# A nanobody on the surface of a Penicillium peptidylprolyl isomerase

The surface in front of us belongs to a peptidylprolyl isomerase from Penicillium. It is a patch of aromatic and aliphatic side chains bordered by loops, and a nanobody covers it with CDR1 and CDR3. Everything I say about structure and binding comes from computation, with nothing measured.

Here is the target: MGVERKIITRGNGSDSPAAGDKVSIHYTGWLYDAKKSNKGFQGKQFDSSRSPGRGALNVQIGVGQVIKGWDEGVMQMTLGEKSTLTISPDYGYGDKAAGKIPAGSTLIFEVELLKINNKSA

And here is the starting nanobody: QVQLVESGGGLAKPGGSLRLSCVATGTIFSIDAMGWYRQAPGKDRELVAEITSDGSTNYADSVKGRFTISRDDAKNAVYLQMSDLKSEDTAVYYCNIKAWKFAGIRGPRESYWGQGTRVTVSS

Predicted starting complex, target first:
């Protein structure tokens, strides 16, 4: 229910985004697959900002420009942190399909917080 | 980078047919809307037809019953079958998509445009 955050790499412990801040992140997203417990439940990958020809995503956090699981989950991270966010459908895309994401999907994102406004990790 | 590659324009006689094709290339998370706009000399660019990911279509009144839009999400392609062409259909036709380049975005879609393909309908 909602968003669950599990830290992979700690950030600086002091700088977290506030609502309205501009953040830069890298992410990879997978569909949740209960049969993949040995791989952190990572099923089929649907997107990554790290793919060739792409770059970090720049967005304003905490203002509804992104799915709710990111708004809440990323604001809990500190600069430089890499974390897994497990996001229930109501905090993701709900009952609507999006790209390769079926309706009603639970999502797993690995997210790295690279910048908050002008401050870089 | 996202690029739109258009094909299928050219010269047609009144009453004839043409099929426009547009393929989006590059990494795109989700294409919501695909469509065609046109601009005749001295006129503003106008919507011709648009198809959203749920299959809903929107046509300009001037082309209803003569033009059919379709999409192939496996190829990231949109097509415009133009039948019963008229001289007033003469224009440059532009492919447009409205899409999210990255997952996680809920904000406004981004528009991407092709360079245009000319359609000329003349006797």
């Amino acid at each position: 229910m909602g968003v669950e955050r599990k830290i992979i790499t700690r950030g600086n412990g002091s700088d977290s985004p506030a609502a309205g801040d501009k953040v830069s992140i890298h992410y990879t997203g997978w569909l949740y697959d209960a049969k993949k417990s040995n791989k952190g439940f990572q099923g089929k990958q649907f997107d990554s900002s790290r793919s060739p020809g792409r770059g970090a995503l720049n967005v304003q956090i905490g203002v509804g420009q992104v799915i709710k699981g990111w708004d809440e989950g990323v604001m809990q991270m500190t600069l430089g942190e890499k974390s897994t966010l497990t996001i229930s459908p109501d905090y993701g895309y709900g009952d609507k399909a999006a790209g390769k994401i079926p309706a009603g999907s639970t999502l797993i994102f690995e997210v790295e917080l690279l910048k908050i406004n002008n401050k870089s990790a | 980078q996202v690029q739109l590659v258009e094909s299928g324009g050219g010269l047609a006689k009144p009453g004839g047919s043409l099929r426009l094709s547009c393929v989006a290339t590059g990494t795109i998370f989700s294409i919501d809307a695909m469509g065609w706009y046109r601009q005749a000399p001295g006129k503003d660019r106008e919507l011709v037809a648009e198809i959203t990911s749920d299959g809903s279509t929107n046509y300009a009144d001037s082309v209803k019953g003569r033009f059919t839009i379709s999409r192939d999400d496996a190829k990231n392609a949109v097509y415009l079958q133009m039948s019963d062409l008229k001289s007033e259909d003469t224009a440059v036709y532009y492919c447009n998509i409205k899409a999210w380049k990255f997952a996680g975005i809920r904000g406004p879609r981004e528009s991407y445009w092709g360079q245009g393909t000319r359609v000329t309908v003349s006797s």

Numbering runs sequentially along each chain, without an antibody scheme. Every replacement is in the nanobody, and each candidate is built on, and compared with, the best design so far.

## CDR1 and the Arg54 edge

We begin with S30P in CDR1, where serine hydrogen-bonds to the backbone of target Gly99. The predicted effect on binding is unfavorable, and no reliable bound arrangement emerges. Proline lacks the hydroxyl and restricts the backbone, and either could unsettle this loop.

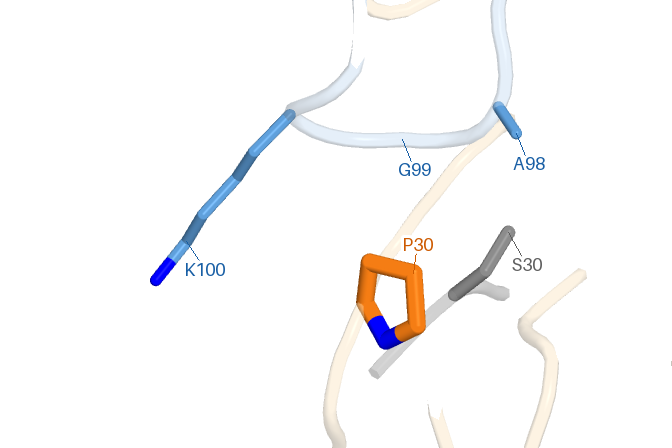
S30P beside target Ala98, Gly99 and Lys100, with the old side chain gray, the new one orange and target residues blue. The close-ups each come from a single predicted structure, whose polar contacts are dashed; a bond that most other predictions lack is treated as absent in the text.

Now take F102W with G107N, both in CDR3. The phenylalanine lies against target Tyr27, Arg54 and Leu57, while the glycine grazes Gln65. Predicted affinity is essentially unaltered, so we keep the starting design. Tryptophan retains those partners and adds target Ser49, while asparagine finds no lasting contact. There seems to be room for a larger ring at 102.

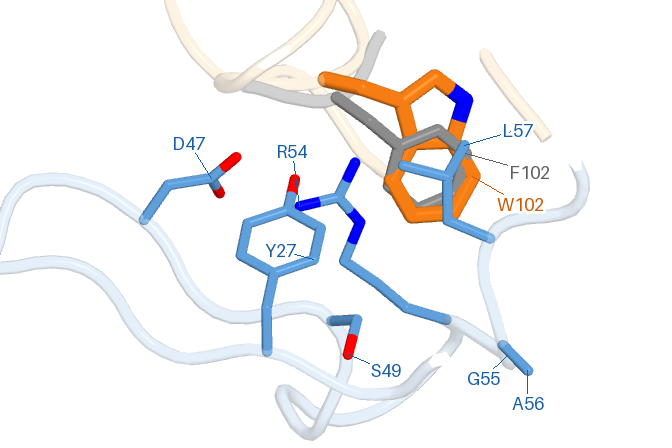
F102W among target Tyr27, Ser49, Arg54 and Leu57.

Next door is K101E, at a lysine whose backbone hydrogen-bonds to target Arg54. This candidate is predicted to bind better, and we carry it forward. The backbone bond stays, and the nanobody's Trp100 and Ile105 both gain contact with target Tyr93. No salt bridge appears, but a negative charge plausibly suits the neighborhood of an arginine better than a positive one.

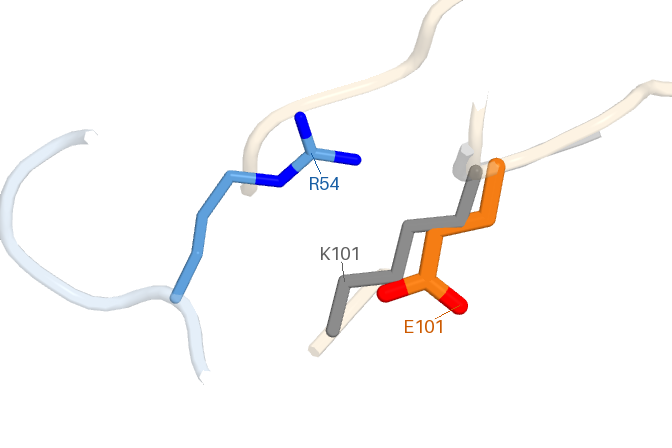
K101E beside target Arg54.

## The aromatic floor and its rim

Consider F29W with G104L. In CDR1, Phe29 rests on target Asp47, Tyr93, Ala98 and Ile101. In CDR3, Gly104 hydrogen-bonds through its backbone to target Ile67 and Tyr93. The computed effect is strongly unfavorable, with no convincing complex. Both replacements add bulk, and this pair alone cannot tell us which matters.

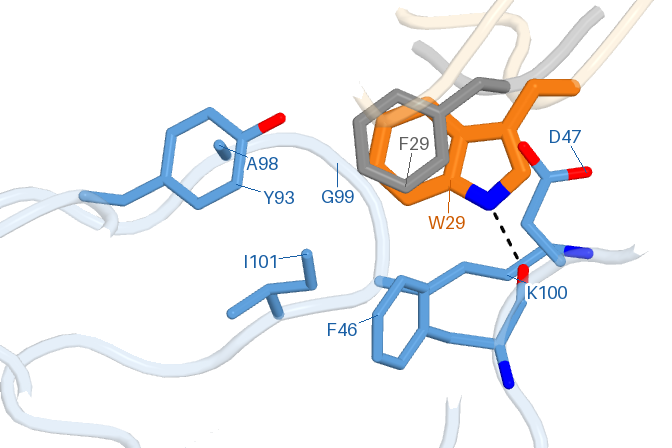
F29W among target Phe46, Asp47, Tyr93, Ala98 and Ile101.

Then we have A103Y with R106F, in CDR3. The alanine nestles against target Tyr27, Phe46 and Asp47, with backbone hydrogen bonds to Tyr27 and Asp47. The arginine pairs its backbone with target Gln65 and leans on Val66. Predicted affinity is severely compromised, and the nanobody has no dependable placement. Tyrosine may overfill the alanine's niche, though the phenylalanine could also be responsible.

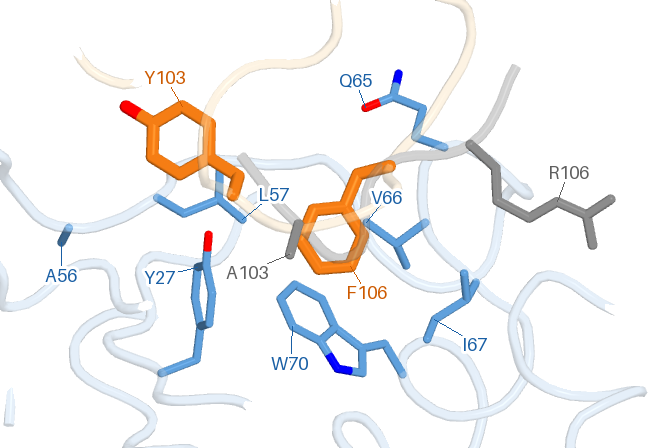
R106F and A103Y laid onto the earlier design's pose, near target Tyr27, Leu57, Gln65, Val66 and Trp70.

What about G104L alone, at the glycine bonded to target Ile67 and Tyr93? We get much weaker predicted binding and no settled complex. Leucine is therefore enough to account for the earlier result with F29W. I infer that there is too little room for it where the backbone approaches the target so closely.

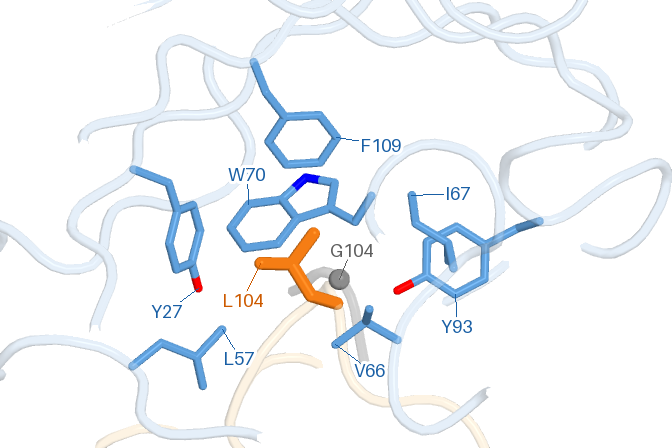
G104L among target Val66, Ile67, Trp70, Tyr93 and Phe109.

F102M changes the ring that meets target Tyr27, Arg54 and Leu57. Its modelled effect on binding is strongly unfavorable, leaving no trustworthy arrangement to inspect. Methionine is hydrophobic but flexible. Since the tryptophan candidate holds its ground, this site probably wants a broad, rigid aromatic face.

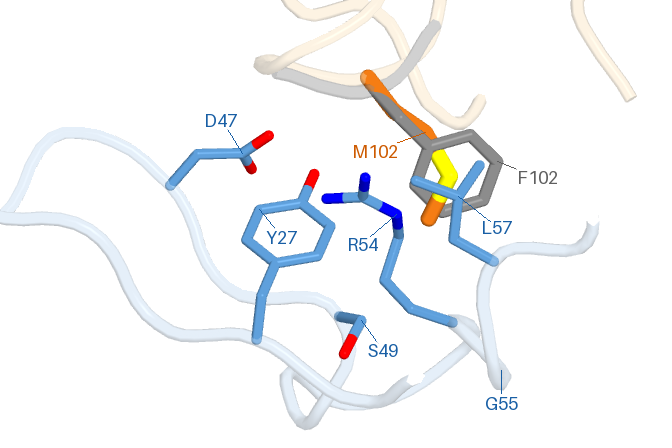
F102M beside target Tyr27, Arg54 and Leu57.

With G104V we return to the glycine held by target Ile67 and Tyr93. Expected affinity falls sharply, and no credible complex forms. Valine is smaller than leucine, but it branches right beside the backbone, where space is probably scarce.

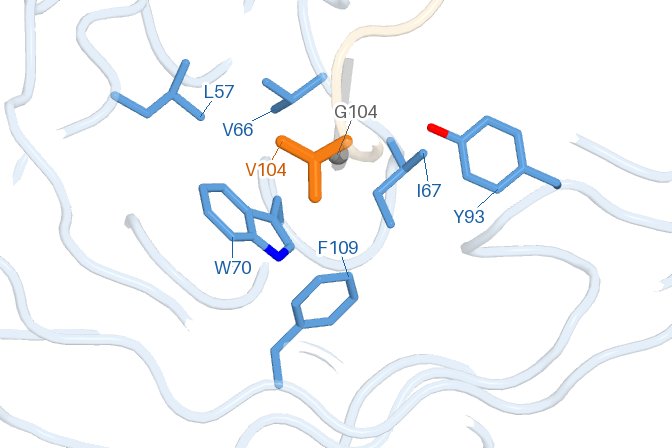
G104V among target Val66, Ile67, Trp70 and Tyr93.

Back in CDR1, F29L comes with S30D. The ring touches target Asp47, Tyr93, Ala98 and Ile101, and the serine bonds to the backbone of Gly99. The pair is predicted to bind far worse, with its position unresolved. Leucine offers less flat surface, and aspartate is a poor hydrogen-bond donor, but we cannot separate their effects.

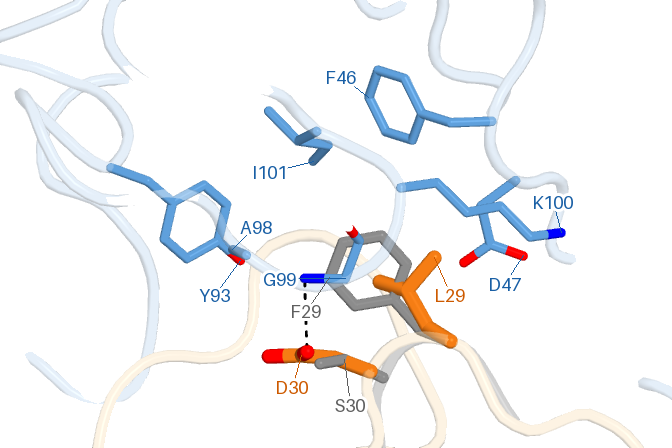
F29L and S30D near target Asp47, Tyr93, Ala98, Gly99 and Ile101.

## Along target residues 65 to 67, and across to Tyr93

Now G104A joins R106K. The glycine bonds to target Ile67 and Tyr93, while the arginine bonds to Gln65 and touches Val66. The predicted effect is unfavorable. The backbone bonds all survive, alanine reaches target Trp70 and Phe109, and lysine touches Val66 and Ile67. However, the nanobody's Ala103 stops packing against target Tyr27. Even a methyl group may nudge the loop, although neither replacement is isolated here.

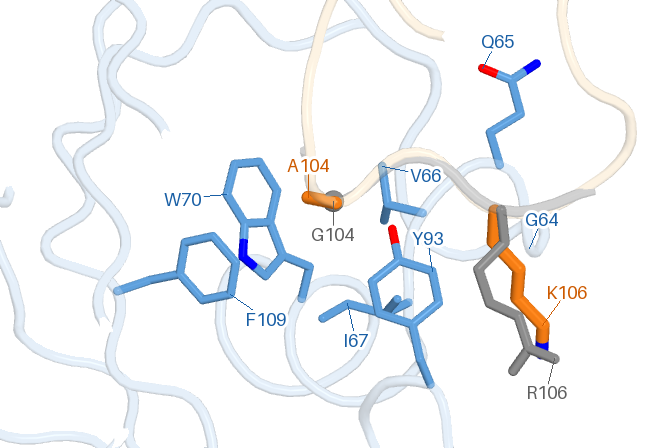
G104A and R106K near target Gln65, Val66, Ile67, Trp70 and Phe109.

R106G removes the side chain lying on target Val66, at the position backbone-bonded to Gln65. Modelled affinity is compromised. The hydrogen bond persists, but the Val66 contact goes, as does the one between the nanobody's Ile105 and target Leu57. A long side chain probably supplies useful packing and steadies the loop.

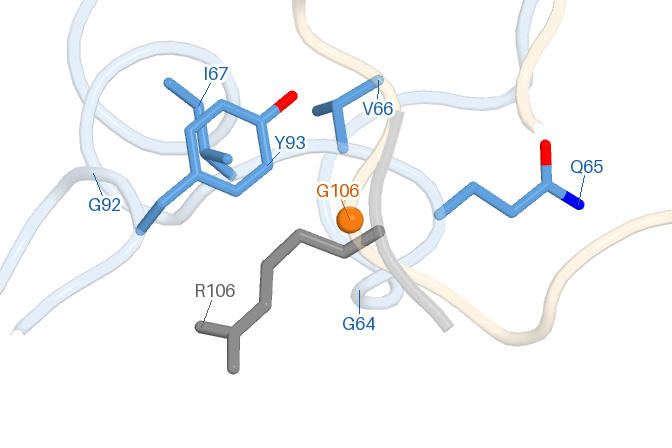
R106G beside target Gln65, Val66 and Ile67.

Next, S30W and G104S replace the serine bonded to target Gly99 and the glycine bonded to Ile67 and Tyr93. We expect much poorer binding, and the calculation offers no clear placement. Crowding at either site is plausible. Notice that every candidate giving position 104 a side chain has lost ground.

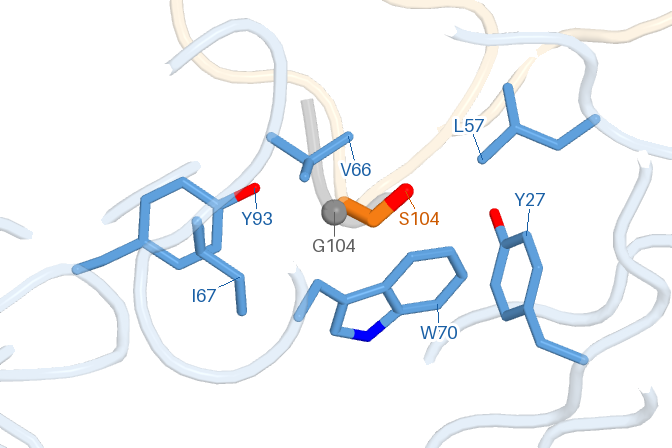
G104S among target Val66, Ile67, Trp70 and Tyr93.

F29W now appears with W100V. Phe29 sits against target Asp47, Tyr93, Ala98 and Ile101, and CDR3's Trp100 also contacts Tyr93. The computed effect on binding is strongly unfavorable, without a well-defined complex. Enlarging one aromatic group and removing the other may spoil their fit around that tyrosine, though either alone might suffice.

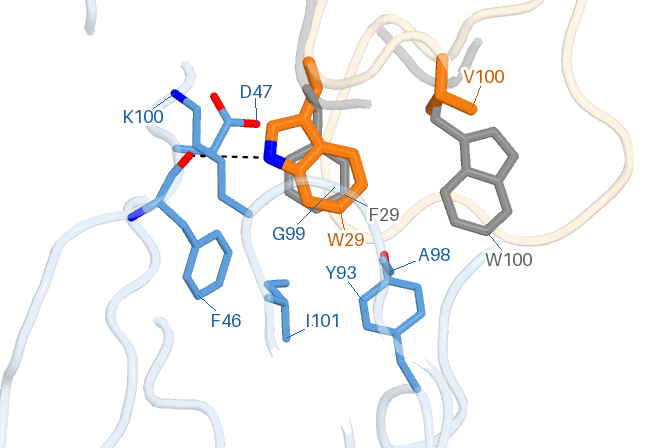
F29W and W100V near target Phe46, Tyr93, Ala98 and Ile101.

Then comes R106K with R109S in CDR3. Arg106 engages target Gln65 and Val66, while Arg109 has no persistent partner. Predicted affinity improves, and both replacements join K101E in the best design so far. Lysine keeps the arginine's contacts, and serine stays clear of the target. The nanobody's Phe29 trades target Ala98 for Phe46 and Lys100, its Ser30 now packs against Gly99 instead of bonding to it, and its Glu101 loses the bond to Arg54.

These shifts do not clearly explain the gain. Less positive charge may help, but neither replacement can claim the credit alone.

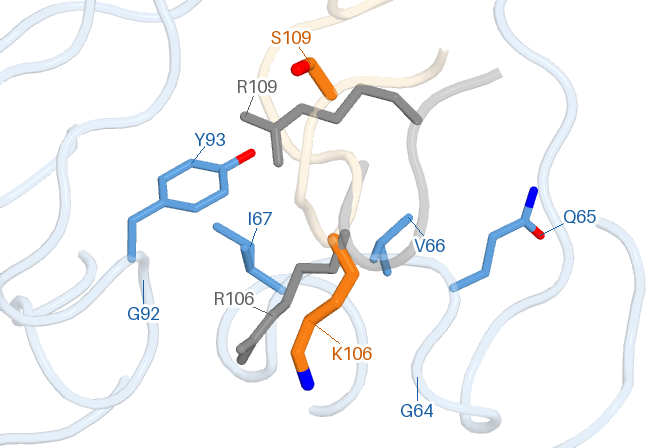
R106K and R109S, with target Gln65, Val66 and Ile67.

## The flanks of CDR3

E101K and G107S alter residues that only brush the target, at Arg54 and Tyr93 respectively. Relative to the best design so far, predicted binding is far worse. Lysine regains the backbone bond to target Arg54, and serine skims Gln65. The serine may contribute, but the result agrees with K101E in suggesting that charge matters more here than that hydrogen bond.

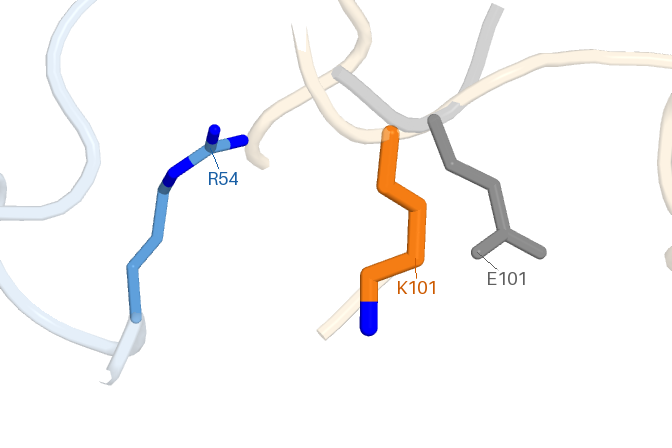
E101K beside target Arg54.

W100R replaces a ring that now spans target Tyr93, Ala98 and Gly99. The predicted effect is strongly unfavorable. Arginine makes no stable contact, and the nanobody's Phe29 and Ser30 lose their hold on target Lys100. A flexible, charged chain apparently cannot substitute for the broad indole on this surface.

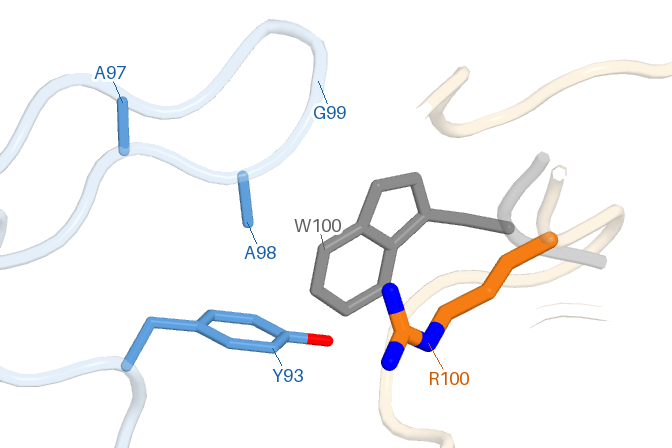
W100R near target Tyr93, Ala98 and Gly99.

W100Y changes that same ring over target Tyr93, Ala98 and Gly99, together with I105L, where the backbone bonds to Tyr93. Computed affinity is severely compromised. Leucine preserves the bond, but tyrosine finds no steady partner, and CDR1 loses packing against target Phe46, Gly99 and Lys100. The smaller ring may fall short, although leucine could share the responsibility.

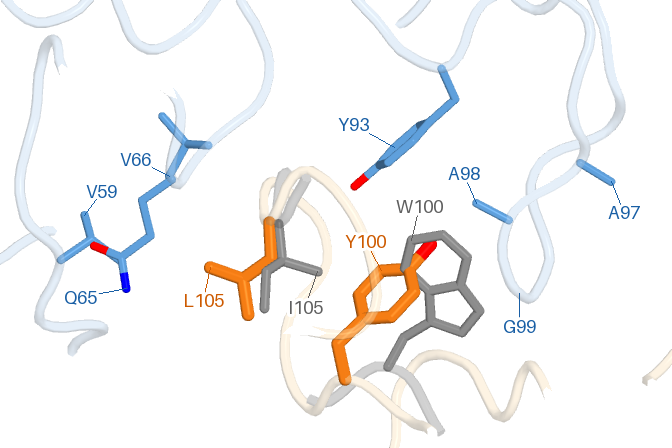
I105L and W100Y near target Val66, Tyr93, Ala98 and Gly99.

## What this surface asks of a binder

The best design overall carries K101E, R106K and R109S. It is predicted to bind far better than the start, with moderate confidence in the modelled interface.

Here is its sequence: QVQLVESGGGLAKPGGSLRLSCVATGTIFSIDAMGWYRQAPGKDRELVAEITSDGSTNYADSVKGRFTISRDDAKNAVYLQMSDLKSEDTAVYYCNIKAWEFAGIKGPSESYWGQGTRVTVSS

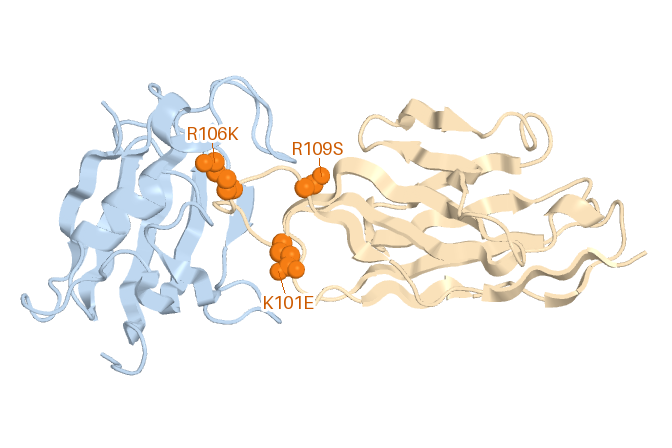
The whole final complex, with the target pale blue, the nanobody pale orange and side chains differing from the start as orange spheres.

The predictions favor a compact CDR3 center flanked by aromatic residues. Gly104 lets the backbone bond to target Ile67 and Tyr93, and Ala103 fits against Phe46, Asp47 and Phe109. The nanobody's Trp100 covers target Tyr93, Ala98 and Gly99, while its Phe102, where tryptophan also seems tolerated, ends up against Leu57, Val59, Val66 and Trp70.

At nanobody position 106, they favor a long side chain, lysine or arginine, over target Val66, with the backbone bonded to Gln65. At nanobody position 101, they prefer glutamate to lysine. In CDR1, they support keeping Ser30 by target Gly99 and Phe29 against Phe46 and Asp47, though Phe29 is never changed alone.

What they discourage is a side chain at 104, proline at 30, and the loss of tryptophan at 100, the ring at 102 or the side chain at 106. On this surface, extra contacts do not by themselves mean better predicted binding.